# Shaping a minibinder for a hexapeptide repeat protein

A tryptophan, with its broad, flat ring, is the most distinctive residue of this site on a bacterial transferase hexapeptide repeat protein from Faecalibacterium. The binder is a helical protein of 86 residues. All structures and effects here come from computer prediction, and none has been confirmed by experiment.

Target sequence: MTEVTVDGKSELRIAKKLKMHNGAKIRVRKGGKLEIGKNFGMSNGCVVTAYDHIKIGDNVMLGPNVLIYDQDHDYRAEGGVAAMRFKTAPVVIGNNVWIGANTLILRGTTIGDNSVIGGGQSSKESTRLTA

Starting binder: SPRGGSSAGRARRAIRILEEAVRSMKDPKSFAARMLALMVEMVKAGESRREMAAVVRNMIDFAKFMQDEIPPNVLEDLEEALRLLQ

The target's tryptophan, W98, lies in a strand, and the binder faces the site with its second and third helices. Each variant makes one replacement in the parent, meaning the best design so far.

## 1. F65H

Problem: Binder F65, in helix 3, packs against target K19, H21, G41, M42, S43, M61 and W98, and has a backbone hydrogen bond with K19. What does histidine do here?

Solution: F65H is expected to reduce affinity sharply, and the model cannot place the binder reliably. A smaller, more polar ring probably covers this broad patch poorly.

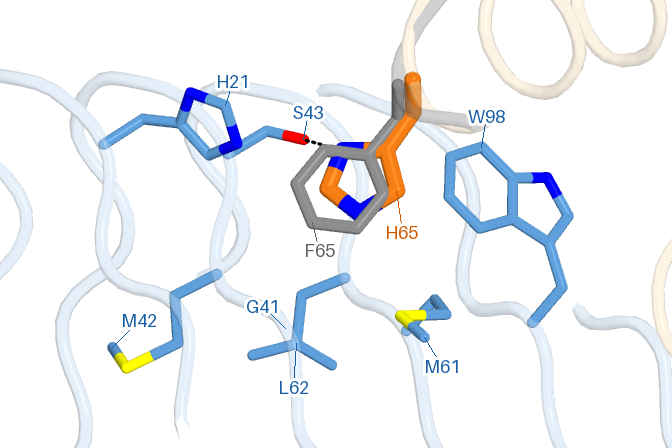
F65H beside target H21, M42, M61 and W98, with the old side chain gray, the new one orange and target residues blue. Dashes in these pictures mark polar contacts in a single prediction; the text counts only contacts that most of the models share.

## 2. R34Y

Problem: Binder R34, in helix 2, only brushes target N96 and N114. How does tyrosine compare?

Solution: The variant is predicted to bind more weakly. Y34 packs against target N114, while binder L38 loses target L129. A rigid aromatic ring may suit this polar loop region less well than a flexible chain.

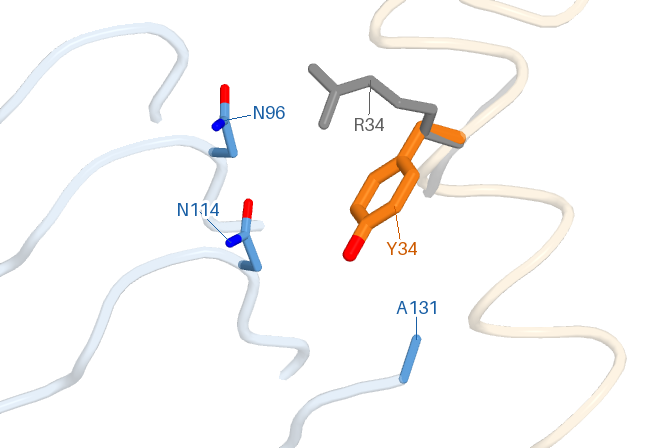
R34Y with target N96 and N114.

## 3. F62M

Problem: Binder F62, in helix 3, rests against target W98. What follows from replacing it with methionine?

Solution: The result is a predicted loss. Binder M62 still meets the tryptophan, but binder F31 loses target M61. The flexible, unbranched chain may support the neighbouring packing less firmly.

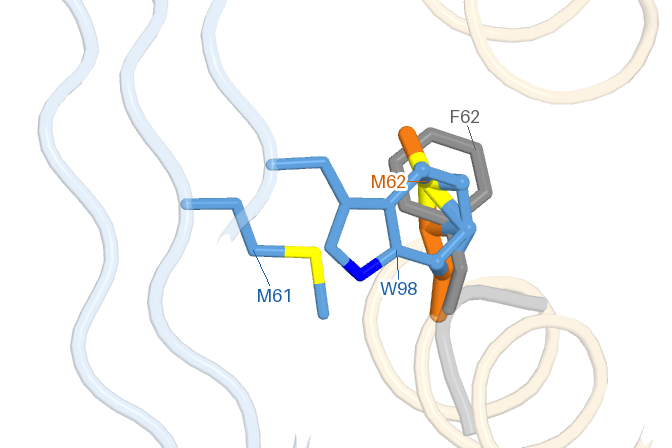
F62M with target M61 and W98.

## 4. M66Y

Problem: Binder M66, in helix 3, packs against target M61. How does tyrosine fare in its place?

Solution: M66Y is far inferior by the score and yields no dependable complex. Methionine can bend around its partner, whereas a bulky ring with a hydroxyl may not fit.

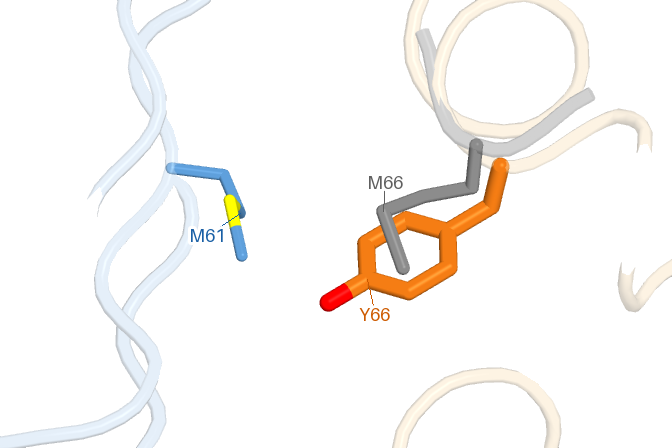
M66Y with target M61.

## 5. F62L

Problem: What happens if binder F62, the ring against target W98, becomes leucine?

Solution: F62L is expected to enhance affinity and becomes the parent. L62 keeps the tryptophan contact, binder F31 gains target V97 and W98, and binder M35 also reaches W98. Compact, branched leucine seems to let its neighbours settle onto the strand in a way that neither phenylalanine nor methionine does.

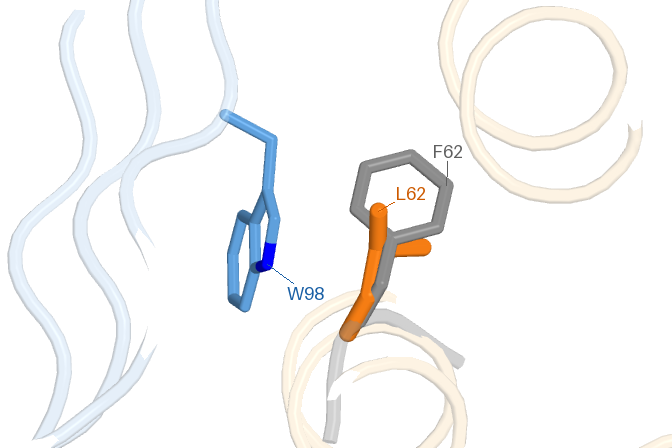
F62L with target W98.

## 6. F65L

Problem: Binder F65 spans the patch from target K19 to W98. What is the effect of leucine here?

Solution: Weaker binding is predicted. L65 retains target H21, M61 and W98, but loses G41, M42, S43 and K19, including the backbone hydrogen bond. Leucine supplies nonpolar character but apparently lacks the ring's reach.

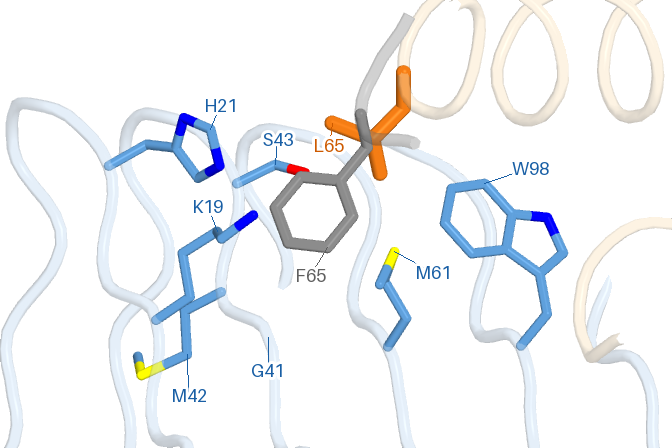
F65L with target K19, H21, G41, M42, S43, M61 and W98.

## 7. F31M

Problem: Binder F31, in helix 2, lies against target N59, M61, N96, V97 and W98. What changes with methionine?

Solution: A large loss is predicted. Binder M31 keeps target N59, M61 and N96 but lets go of V97 and W98, and a new contact between binder M35 and target M61 does not compensate. A flat ring probably covers this surface better than a thin chain.

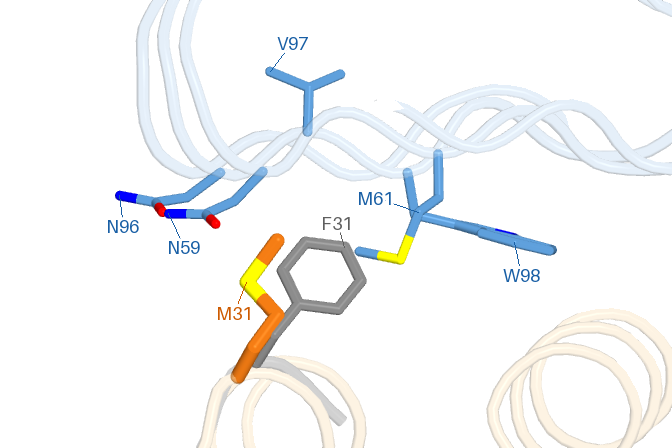
F31M with target N59, M61, N96, V97 and W98.

## 8. D61S

Problem: Binder D61, in helix 3, packs against P64 in a target loop. How does serine compare?

Solution: D61S is inferior by the score. Serine only grazes target P64 and W98, so it may be too short to preserve the packing. It is also generally a poor helix former.

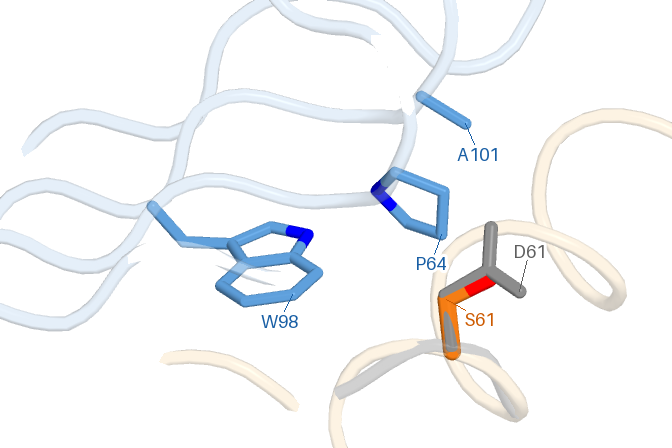
D61S with target P64, W98 and A101.

## 9. F65H

Problem: The parent now carries L62, and its F65 still covers the patch around target H21, M61 and W98. What does histidine at 65 do in this setting?

Solution: Once more the variant is predicted to bind much more weakly, with no reliable placement. Taken with the milder loss for leucine, this suggests that the patch favors both breadth and nonpolar character.

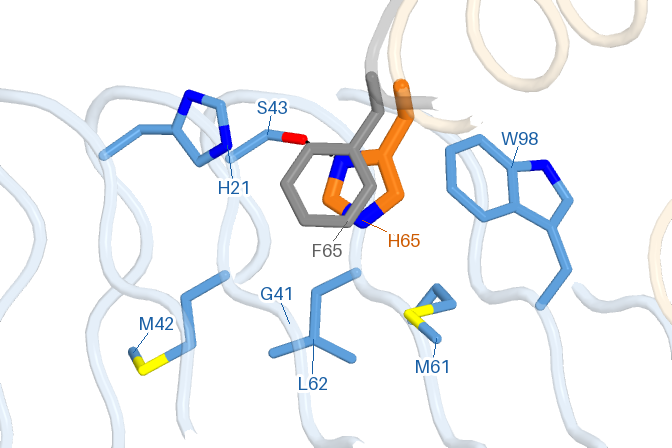
F65H with target H21, G41, M42, S43, M61 and W98.

## 10. R34E

Problem: In the current parent, binder R34 forms a hydrogen bond with target N114. What comes of reversing its charge with glutamate?

Solution: R34E is expected to reduce affinity greatly, and the docking becomes uncertain. Glutamate cannot donate a hydrogen bond, and negative charge may be unwelcome here, though no trustworthy structure shows the cause.

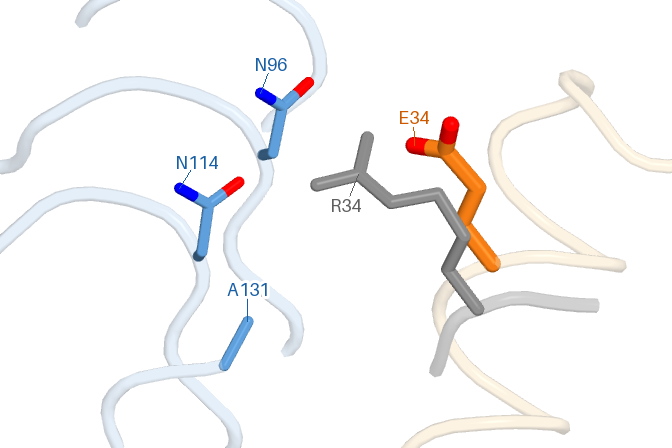
R34E with target N96 and N114.

## 11. L62A

Problem: Binder L62 sits against target W98. What happens when it is shortened to alanine?

Solution: By the score, the variant is far inferior. A62 still touches the tryptophan, but binder F31 loses target N59, V97 and W98, while binder L38 picks up target T127 and R128. The binder seems to shift when position 62 has too little bulk.

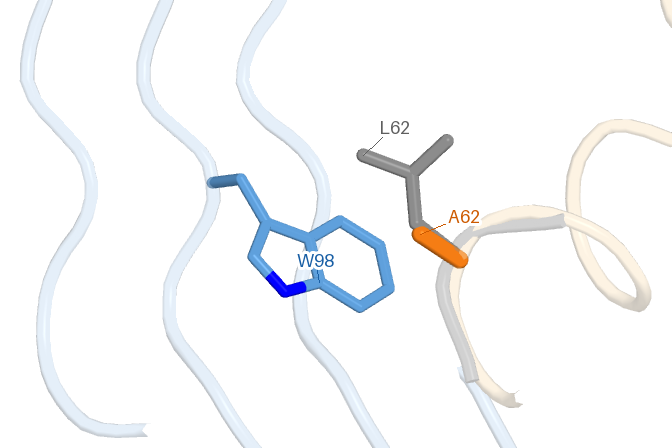
L62A with target W98.

## 12. R34Q

Problem: How does neutral glutamine compare with binder R34, which hydrogen-bonds to target N114?

Solution: Predicted affinity is about unchanged, and the parent stays. Q34 makes only glancing contact with target N114, and binder L38 loses target L129. Neither the hydrogen bond nor the positive charge appears essential, provided the side chain stays flexible, polar and not acidic.

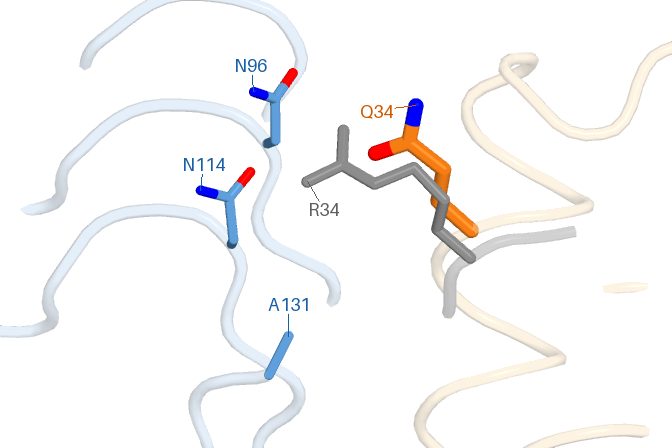
R34Q with target N96 and N114.

## 13. F31Y

Problem: Binder F31 packs against target N59, M61, N96, V97 and W98. What does tyrosine's added hydroxyl do?

Solution: F31Y is predicted to bind more tightly and is carried forward. Y31 no longer packs against target W98, but keeps the other partners and forms a hydrogen bond with the backbone of target V97. The likely benefit is a polar anchor on the strand, added without giving up the ring.

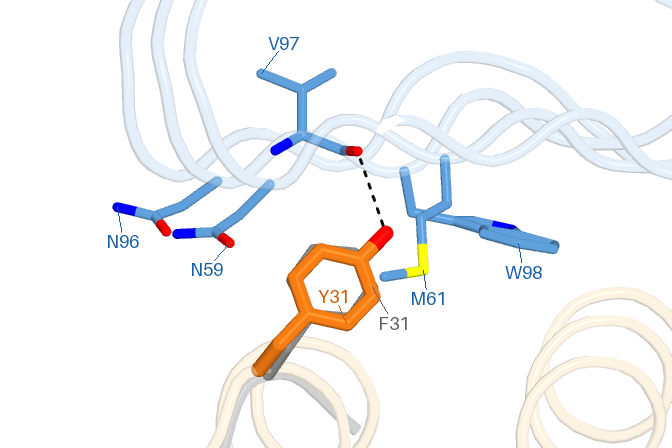
F31Y with target N59, M61, N96, V97 and W98.

## 14. D61M

Problem: Binder D61 rests on target P64. How does the longer, nonpolar methionine fare?

Solution: The predicted loss is large. The new methionine leaves target P64 and scarcely reaches W98, while binder R34 moves its hydrogen bond from target N114 to N96. Both serine and methionine give up the proline packing, which suggests that aspartate's shape or charge helps seat this helix.

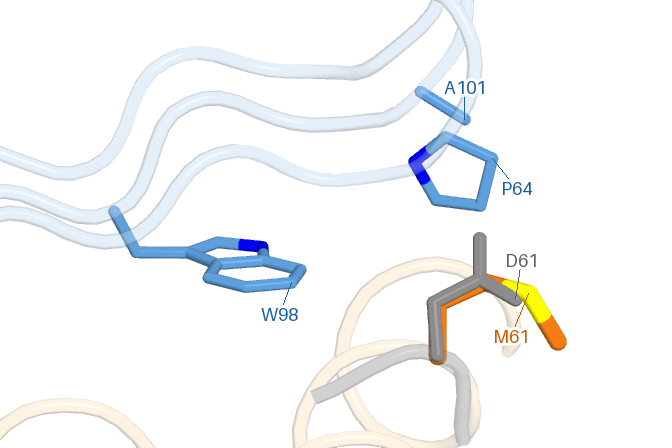
D61M with target P64, W98 and A101.

## 15. M42Q

Problem: Binder M42, in helix 2, packs against target V116. What follows from glutamine, similar in length but polar?

Solution: The variant is superior by the score and becomes the parent. Q42 touches target V116 only lightly, while binder N58 gains packing against target G119. Helix 3 may sit closer to the glycine-rich loop, but the contacts do not fully explain the gain.

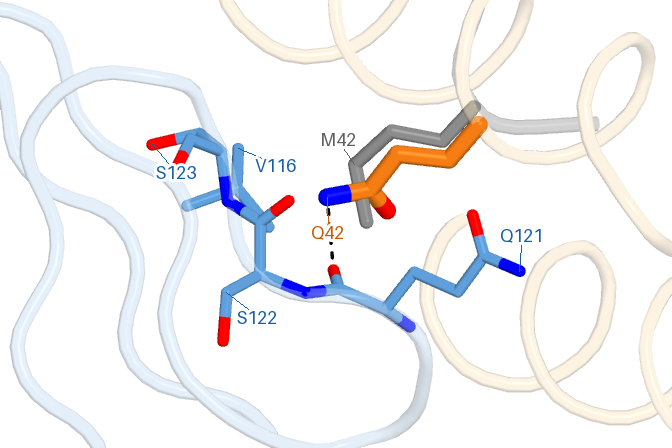
M42Q with target V116, Q121, S122 and S123.

## 16. M39D

Problem: Binder M39, in helix 2, bridges target W98 and V116. What is the effect of aspartate?

Solution: Much weaker binding is predicted, and the model finds no convincing arrangement. A short, charged group is probably a poor match for these nonpolar partners.

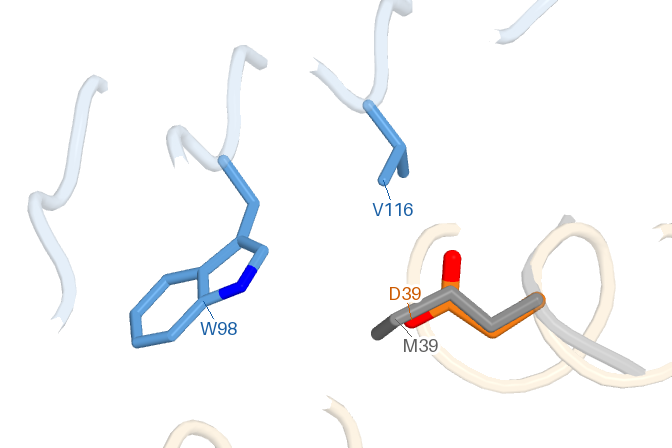
M39D laid onto the parent's pose, with target W98 and V116.

## 17. M39A

Problem: What if binder M39, between target W98 and V116, becomes small, uncharged alanine?

Solution: This too is a large predicted loss with no reliable complex. Charge alone therefore seems not to explain the aspartate result, and the position probably needs a long nonpolar chain to fill the space.

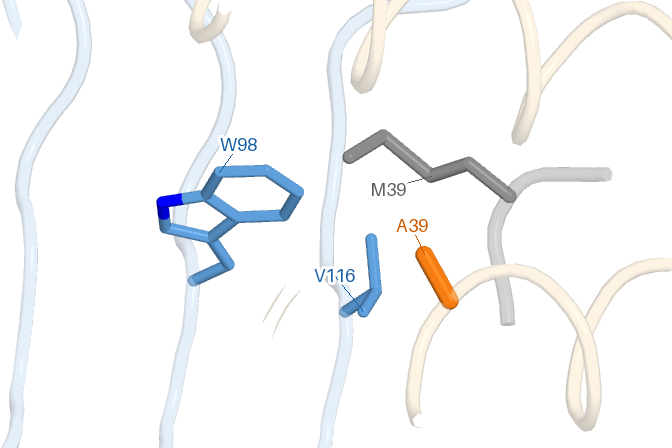
M39A with target W98 and V116.

## 18. A54M

Problem: Binder A54, in helix 3, just skims target G119. What does the longer methionine do?

Solution: The score is essentially level, so the parent is kept. M54 packs against target G120, but this peripheral contact seems to add little.

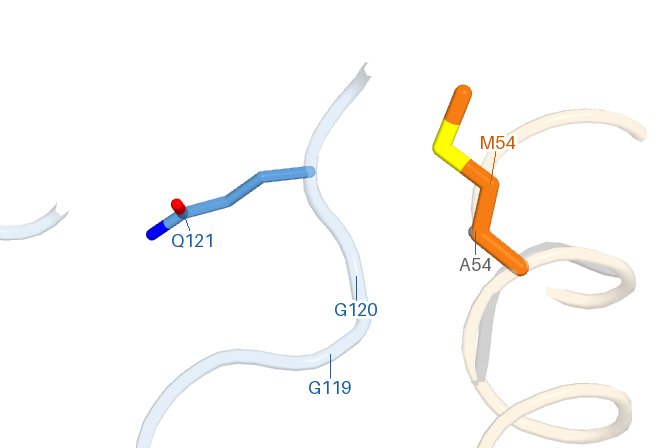
A54M with target G119, G120 and Q121.

## The resulting design

The best design carries F31Y, M42Q and F62L. It is predicted to bind far more tightly than the starting binder, and its interface is modelled with confidence.

Final binder: SPRGGSSAGRARRAIRILEEAVRSMKDPKSYAARMLALMVEQVKAGESRREMAAVVRNMIDLAKFMQDEIPPNVLEDLEEALRLLQ

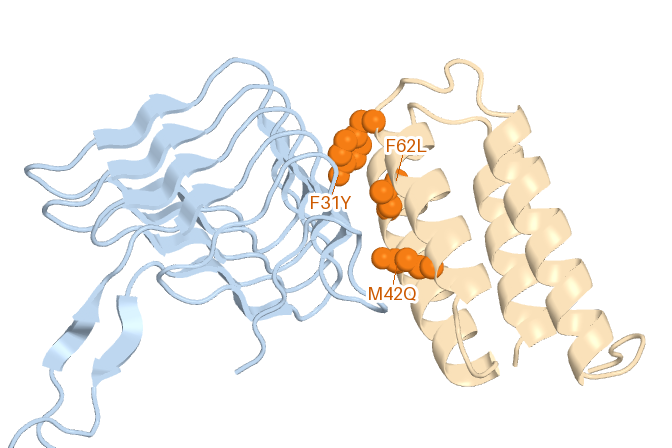
The whole final complex, with the target pale blue, the binder pale orange and the side chains that differ from the start as orange spheres.

## What this target wants

The predictions favor nonpolar packing around target W98, M61 and V116. On the binder, that means medium-sized, branched leucine at 62, long methionine at 39, broad phenylalanine at 65 and flexible methionine at 66. Binder M35 and L38 add packing, and N58 forms hydrogen bonds with target W98 and the backbone of G118, although these positions are not varied.

Around that core, the predictions favor tyrosine at binder position 31, where it packs and bonds to the target's V97 backbone, along with aspartate at 61 against target P64 and glutamine at 42. Position 34 accepts arginine or glutamine, and 54 accepts alanine or methionine.

They argue against shortening 39, using alanine or methionine at 62, replacing the phenylalanine at 65 with histidine or leucine, removing the ring at 31, placing tyrosine at 34 or 66, putting an acid at 34 or 39, and using serine or methionine at 61. A new contact is not enough on its own: what seems to matter is how a side chain fits and how its neighbours pack as a result.